Scientist: The target is an ArsR/SmtB family transcription factor from Haladaptatus: MVQSESRRLDAVFSALSDRKRRRIIDHLSKETDGTATVSELAALSDDPTHSQVHLRHVHLPRLNETKLVEYDARSETVRYRGNQSLEKVISCCLDSDPAL

The starting nanobody, numbered sequentially along its chain, is: QVQLQESGGGLVQAGGSLRLSCAASERISSFSTVGWFRQGPGKEREFAAAIRLFNDYTYYADSVKGRFTISRDNDKNTVYLQMNSLKPDDTAVYYCAASEGYGGGGINNEAGYDYWGQGTQVTVSS

A model of the two together, with the target as the first chain:
């Protein structure tokens, strides 16, 4: 319990260190159904084809470790799950992010 | 054990207003999301409105946008649904629901909500 929660908190801080991942979290938290496809997330960037590669291999696996977001590589679908205690940490970081 | 209690329902004429309250037995800041669902006569229960507590982002069903406003008061441990410009089609039992954030689906999906109140009746006469 304590060990797994500590690892999840570490994953959240790692995820928050990157501006693209913060934008993904913010975007998903504001979708009514809480979901997006890899293609939809990639379309938010200037280079969607390159963005899809980075989403699949770097960003979405990192976000999946947080358990705040679930990534299903087979369907290429991302879902916002939420978590109250982790969301308090995220709100501080998102409020301070000028890119949001 | 978390309990949610709705209040503020009643009979109102079309064009009128009501404010529903959802009081929680625990601090509402301990939830990820609080929402309102409603079930009209002969209909399935449907999403009406929700608030994501960490960023105060609000969501509304298309049928209520512009007329309903969800808000919260942490000091009173309560979430409100202000319902203006009520129509007979708004007649329903209104349920408050709360999620801790480990459930599935979007904010408009009943399956993602862990705790439910017993409901309060709203009747809008023409």
């Amino acid at each position: 319990m304590v060990q797994s929660e500590s690892r999840r908190l570490d994953a959240v801080f790692s995820a928050l260190s990157d501006r693209k991942r913060r934008r993904i979290i913010d975007h998903l938290s504001k979708e009514t159904d809480g979901t997006a496809t890899v293609s939809e997330l990639a379309a938010l960037s200037d280079d969607p084809t390159h963005s899809q590669v980075h989403l699949r291999h770097v960003h979405l696996p990192r976000l999946n470790e947080t358990k705040l977001v679930e990534y299903d590589a087979r369907s290429e679908t991302v879902r916002y799950r939420g978590n109250q205690s982790l969301e308090k940490v995220i709100s501080c970081c998102l409020d301070s992010d000028p890119a949001l | 054990q978390v309990q949610l209690q709705e209040s503020g329902g009643g009979l109102v004429q079309a064009g009128g207003s009501l404010r529903l309250s959802c009081a929680a037995s625990e601090r509402i800041s301990s939830f990820s999301t609080v929402g309102w669902f409603r079930q009209g006569p002969g209909k399935e229960r449907e999403f009406a409105a929700a608030i994501r507590l960490f960023n105060d982002y609000t969501y509304y069903a298309d049928s209520v946008k512009g007329r309903f406003t969800i808000s919260r008061d942490n000091d009173k441990n309560t979430v409100y649904l202000q319902m203006n410009s009520l129509k007979p089609d708004d007649t329903a039992v209104y349920y408050c629901a709360a999620s801790e954030g480990y459930g599935g689906g979007g904010i408009n999906n009943e399956a993602g909500y862990d705790y439910w109140g017993q409901g309060t009746q709203v009747t809008v006469s023409s």

All structures and binding effects here are computed predictions rather than laboratory measurements.

Does R52V with G103W make this nanobody a better binder?

Colleague: No, it's predicted to be a far worse one. The binder's Arg52, in CDR2, hydrogen-bonds to the backbone of target Ser29 and rests against that residue and Tyr80. Gly103, in CDR3, only grazes target Arg81. The variant has no reliable pose. Valine may lack arginine's reach, or tryptophan may be too bulky, but the two effects can't be separated.

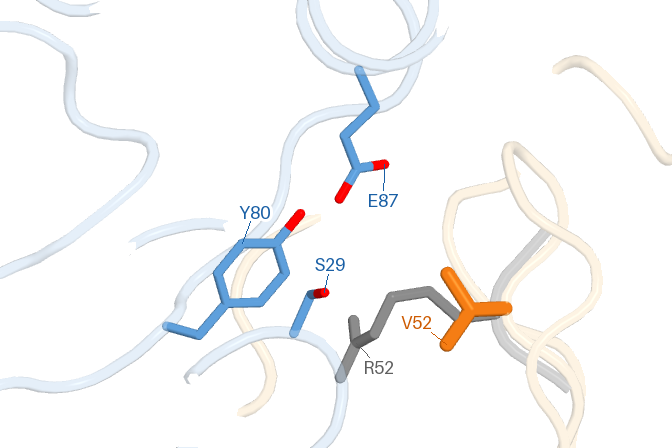
R52V is laid onto the earlier pose, with the old side chain gray, the new one orange, and target Ser29, Tyr80 and Glu87 blue. Throughout, dashed lines are the polar contacts of just the one model drawn; a bond that most other predictions lack is treated as absent in the text.

Scientist: Does I107V compromise binding relative to the starting design?

Colleague: No, it's a predicted improvement, and it becomes the current lead. At this CDR3 position, both isoleucine and valine pack against target Thr32 and share a backbone hydrogen bond with it. Valine keeps the branched shape with one carbon fewer, but the unchanged contacts don't explain the gain.

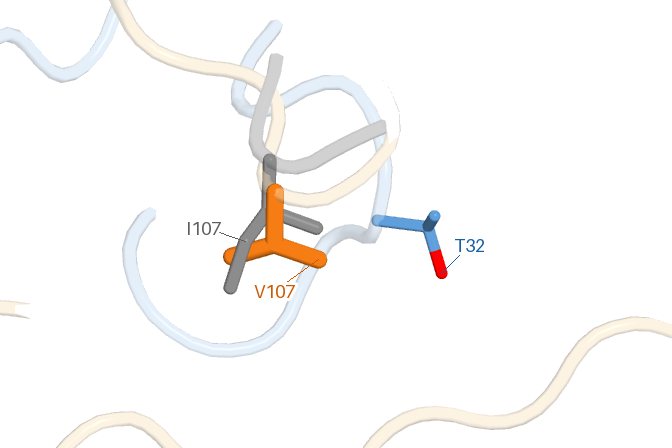
I107V is shown beside target Thr32.

Scientist: Is binding to the target enhanced by the E100L variant?

Colleague: No, predicted binding is essentially unaltered, so Glu100 stays. That CDR3 glutamate only brushes target Asn83 and Gln84. With leucine, a backbone hydrogen bond to Gln84 appears, while the binder's Ser29 loses its own bond to that residue. The two changes may simply cancel.

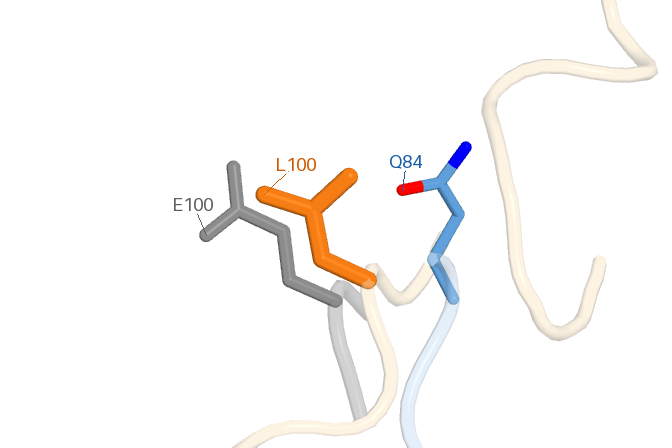
E100L is shown beside target Gln84.

Scientist: How's binding affected by S32G?

Colleague: It isn't, really, according to the prediction. Glycine removes the hydrogen bond from Ser32, in CDR1, to target Glu87, and the pose shifts. The binder's Phe47 and Asn108 gain contacts with target Thr32, as does its Tyr102 with target Glu87. Meanwhile, its Ser29, Arg52 and Phe54 lose contact with target Gln84, Tyr80 and Ser29, respectively. It looks like an even trade, and the current lead keeps serine.

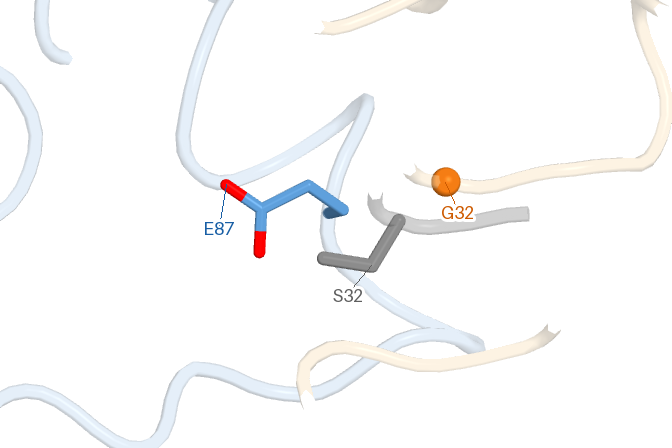
S32G is shown beside target Glu87.

Scientist: Quick sanity check on Y59S with Y102E: gain, loss, or wash?

Colleague: A predicted gain, and both mutations join the current lead. In CDR2, Tyr59 hydrogen-bonds to the backbone of target Ser29 and lies against target Lys30 and Thr32. The smaller serine touches and hydrogen-bonds to Thr32. That may leave room for the binder's Tyr57, which gains packing against target Glu31 and hydrogen bonds to Thr32.

In CDR3, Tyr102 has a backbone hydrogen bond to target Arg81. Glu102 keeps it, adds hydrogen bonds along target Arg81, Gly82 and Asn83, and pairs its negative charge with target Arg8. Either mutation, or both, could account for the gain.

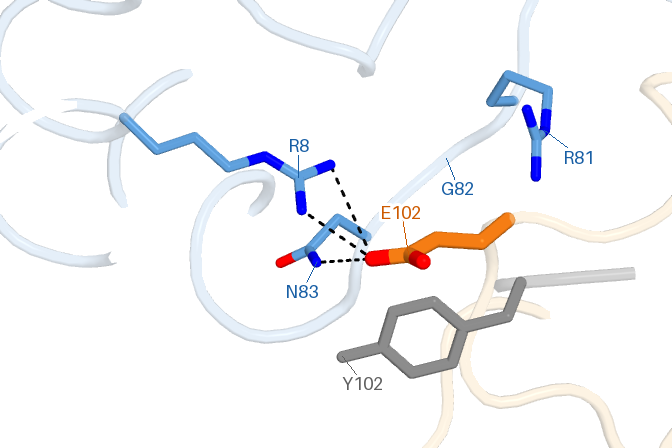
Y102E is shown with target Arg8, Arg81, Gly82 and Asn83.

Scientist: Does Y57P make it a better binder?

Colleague: No, a far worse one in the prediction, so it's dropped. The binder's Tyr57 lies against target Lys30 and Glu31 and hydrogen-bonds to Thr32. With proline, no dependable pose emerges. Proline lacks the broad aromatic face and also restricts the backbone, and either could matter here.

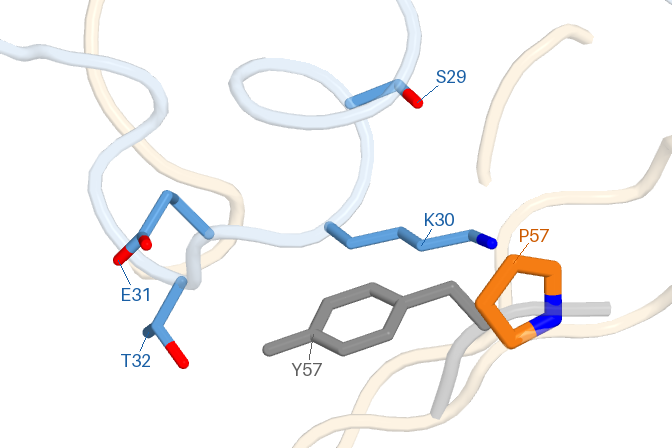
Y57P is laid onto the earlier pose beside target Ser29, Lys30, Glu31 and Thr32.

Scientist: Does S59Q with G103R compromise binding relative to the current lead?

Colleague: Yes, it compromises predicted binding, and neither is kept. The binder's Gln59 retains serine's contacts with target Thr32 and adds a hydrogen bond to the backbone of target Lys30. However, the binder's Tyr57 loses its hold on target Glu31 and Thr32. Arg103, like the glycine it replaces, only skims target Arg81. The longer side chain at 59 may be displacing Tyr57, though the arginine could contribute too.

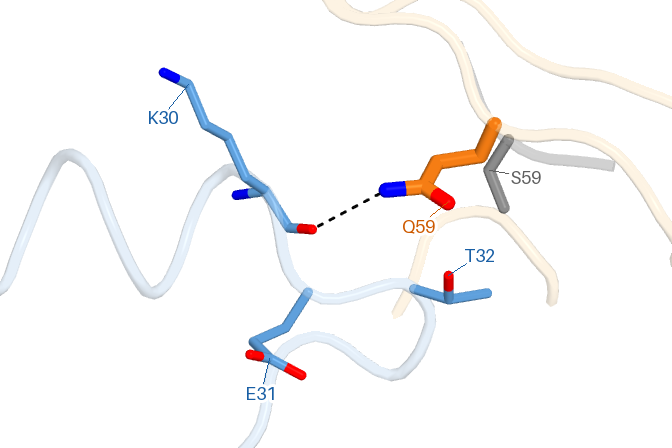
S59Q is shown with target Lys30, Glu31 and Thr32.

Scientist: Is binding enhanced by the variant with S30P and Y57E?

Colleague: No, it's predicted to be greatly diminished, so the current lead stands. Ser30, in CDR1, hardly meets target Gln84, whereas the binder's Tyr57 spans target Lys30 to Thr32. The variant can't be placed with confidence. Glutamate removes the ring and could put a negative charge near target Glu31, but proline might also distort CDR1.

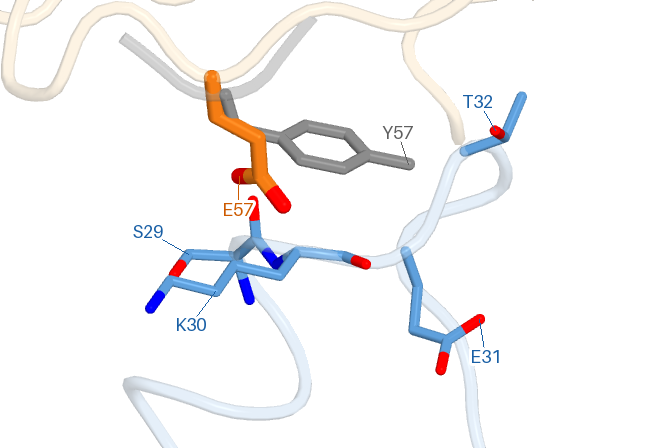
Y57E is laid onto the earlier pose beside target Ser29, Lys30, Glu31 and Thr32.

Scientist: How's binding affected by R52T with Y57Q?

Colleague: Very negatively, the prediction says, and both are discarded. The binder gives up the arginine that reaches target Ser29 and Tyr80, along with the ring that covers target Lys30 and Glu31. Threonine is short and glutamine has no ring, so neither seems a close substitute. Without a trustworthy pose, there are no new contacts to compare.

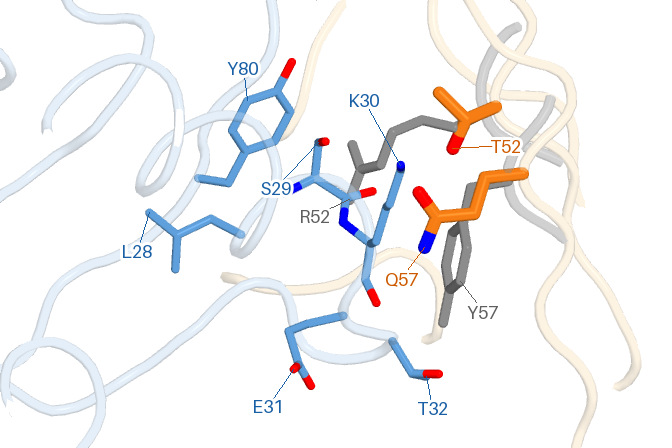
Y57Q and R52T are laid onto the earlier pose with target Leu28, Ser29, Lys30, Glu31, Thr32 and Tyr80.

Scientist: Quick check on Y57F: gain, loss, or wash?

Colleague: A computed gain, and Phe57 enters the current lead. Removing tyrosine's hydroxyl costs the hydrogen bonds to target Thr32, but the ring still lies against Lys30 and Glu31 and now packs against Thr32 too. This suggests that the aromatic surface is what counts. A hydroxyl must shed water to enter an interface, and its bonds here may not repay that cost.

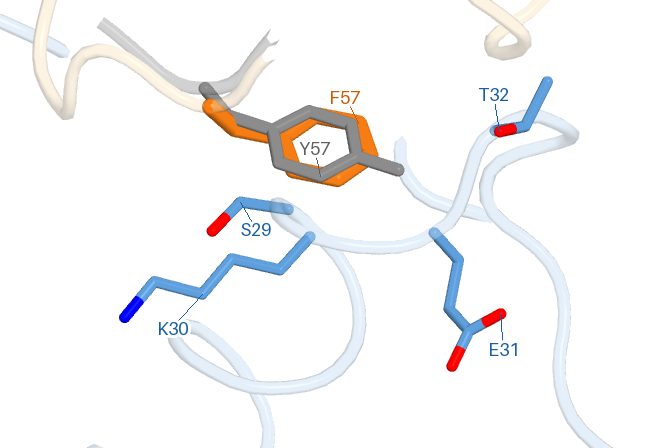
Y57F is shown with target Ser29, Lys30, Glu31 and Thr32.

Scientist: Does R52L make the nanobody a better binder?

Colleague: No, it's expected to be a far worse one, so Arg52 stays. The variant has no convincing pose, and this time the arginine is the only thing changed. Leucine offers hydrophobic surface, but it's shorter, uncharged, and has no side-chain donor for the backbone of target Ser29. Arginine's reach and polar tip probably both matter.

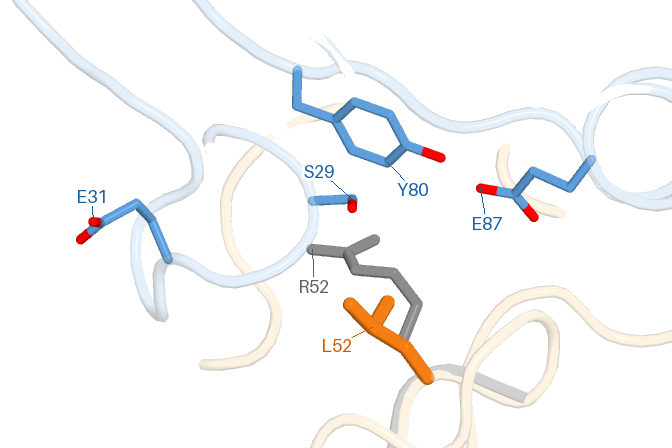
R52L is laid onto the earlier pose with target Ser29, Glu31, Tyr80 and Glu87.

Scientist: Does R52H with G104Y compromise binding relative to the current lead?

Colleague: Yes, severely in the prediction, and neither is retained. No pose is reliable enough to read contacts from. Histidine can hydrogen-bond, but may fall short of target Ser29 and Tyr80, which arginine reaches. Gly104, in CDR3, only grazes target Arg79 and Arg81, and a tyrosine there could also crowd or reshape the loop.

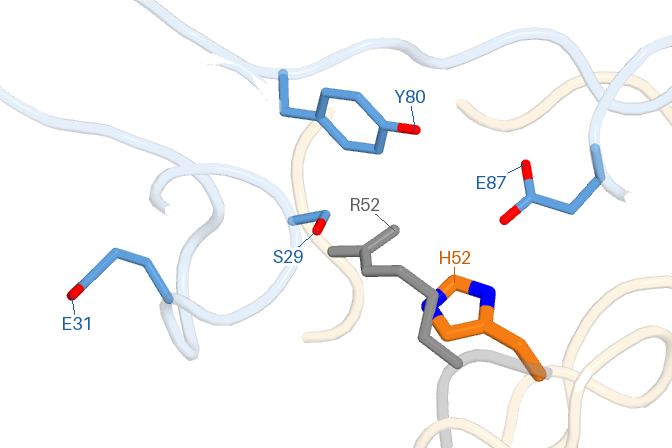
R52H is shown with target Ser29, Glu31, Tyr80 and Glu87.

Scientist: Is binding enhanced by the variant with G103S and N108W?

Colleague: No, modelled binding is sharply diminished, and the current lead is unchanged. In its CDR3, Gly103 now makes a backbone hydrogen bond to target Arg81, and Asn108 sits against target Thr32. The variant's placement is uncertain. Serine may restrict a turn that glycine allows, or tryptophan may not fit, but neither mutation is tested alone.

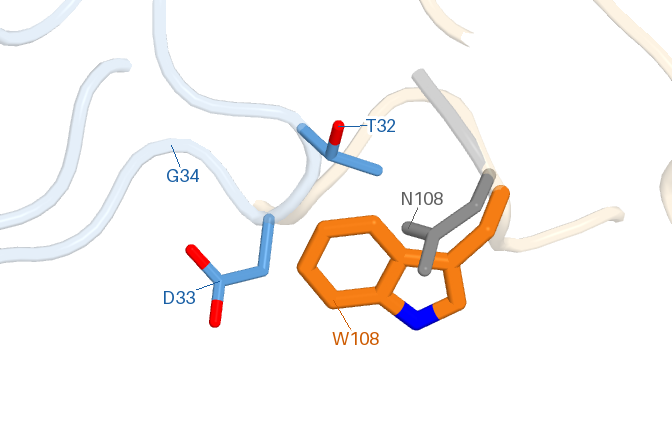
N108W is laid onto the earlier pose beside target Thr32, Asp33 and Gly34.

Scientist: How's binding affected by S30D with S59Y?

Colleague: Negatively, by prediction, so both serines stay. Where the binder's Ser30 scarcely reaches target Gln84, aspartate forms a salt bridge with target Lys88. The restored Tyr59 trades serine's hydrogen bond to target Thr32 for one to the backbone of target Ser29, and covers Lys30 through Thr32. The binder's Phe54 and Glu102 also gain packing, against target Leu94 and Asn83 respectively.

Yet the binder's Phe57 loses contact with target Glu31 and Thr32. As with glutamine, a large residue at 59 seems to compete with the ring at 57, although Asp30 may share the blame.

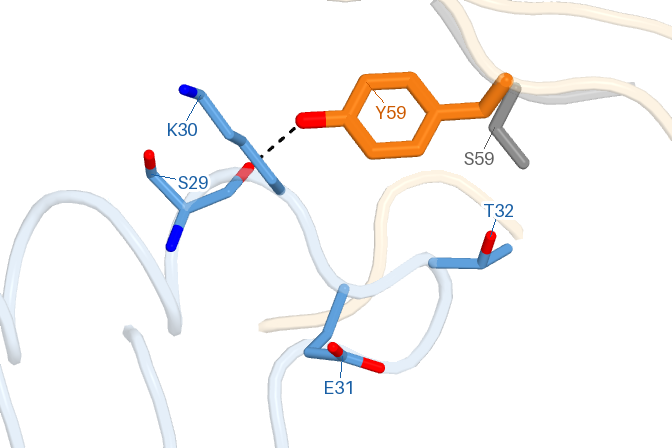
S59Y is shown with target Ser29, Lys30, Glu31 and Thr32.

Scientist: Quick sanity check on F57A: gain, loss, or wash?

Colleague: A large predicted loss, so Phe57 remains. Alanine still touches target Lys30 but no longer Glu31 or Thr32. The binder's Ser59 and Glu100 lose their hydrogen bonds to target Thr32 and Gln84, and its Phe54 loses contact with target Ser91. The ring apparently helps seat the wider interface.

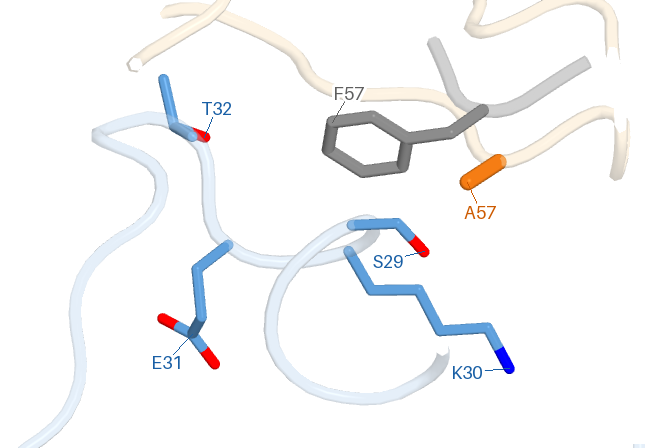
F57A is shown with target Ser29, Lys30, Glu31 and Thr32.

Scientist: Does L53I with G105V make it a better binder?

Colleague: Yes, it's predicted to, and both are carried forward. Neither leucine nor isoleucine at 53, in CDR2, holds a steady target contact. In CDR3, Gly105 brushes target Asp33, Gly34, Tyr80 and Arg81, while valine brushes only Asp33.

Elsewhere, the binder's Arg52 gains a salt bridge with target Glu87, and its Phe54 and Glu100 gain packing against target Leu94 and Gln84. Its Glu102 loses hydrogen bonds to target Gly82 and Asn83. The benefit may come indirectly through loop shape, and can't be assigned to either mutation.

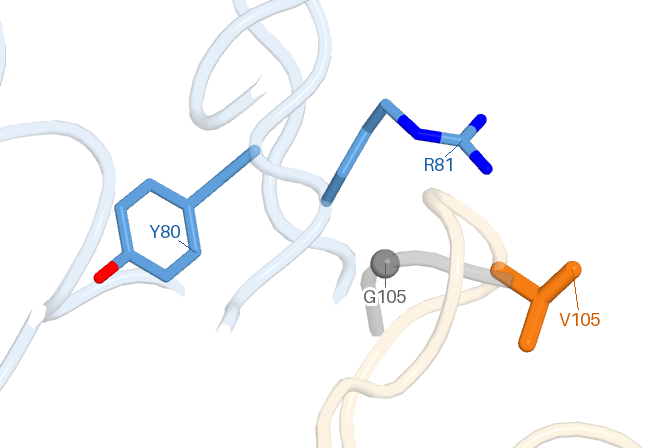
G105V is shown with target Tyr80 and Arg81.

Scientist: Which design is best overall?

Colleague: That last variant, which is predicted to bind far better than the starting nanobody and has a confidently modelled interface. It carries L53I, Y57F, Y59S, Y102E, G105V and I107V: QVQLQESGGGLVQAGGSLRLSCAASERISSFSTVGWFRQGPGKEREFAAAIRIFNDFTSYADSVKGRFTISRDNDKNTVYLQMNSLKPDDTAVYYCAASEGEGGVGVNNEAGYDYWGQGTQVTVSS

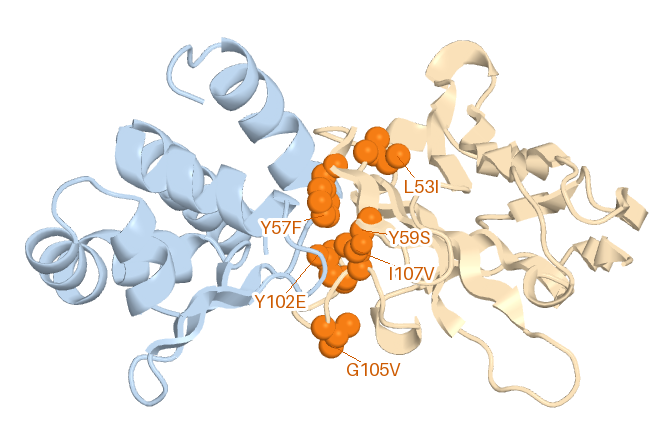
The final complex is shown with the target pale blue, the binder pale orange, and side chains that differ from the start as orange spheres.

Scientist: So what does this target want from a binder?

Colleague: The predictions favor a CDR2 built around a long, positive arginine at 52 and an aromatic ring at 57. Arg52 links target Ser29, Tyr80 and Glu87. The ring covers target Lys30 to Thr32, with phenylalanine preferred to tyrosine, and a small, polar Ser59 appears to leave it room. The binder's Phe54 lies against the target helix from Glu87 to Leu94, and its Asn55 hydrogen-bonds to target Ser29, though neither position is varied.

In CDR3, they favor a compact valine at 107 against target Thr32. Much of that loop holds on through backbone hydrogen bonds: Glu100 to target Gln84, Glu102 and Gly103 to target Arg81, and Gly104 to target Arg79.

They argue against replacing Arg52 or removing the ring at 57. More tentatively, since the evidence comes from paired mutations, they also disfavor large side chains at 59, replacing the glycines at 103 and 104, and bulk at 108.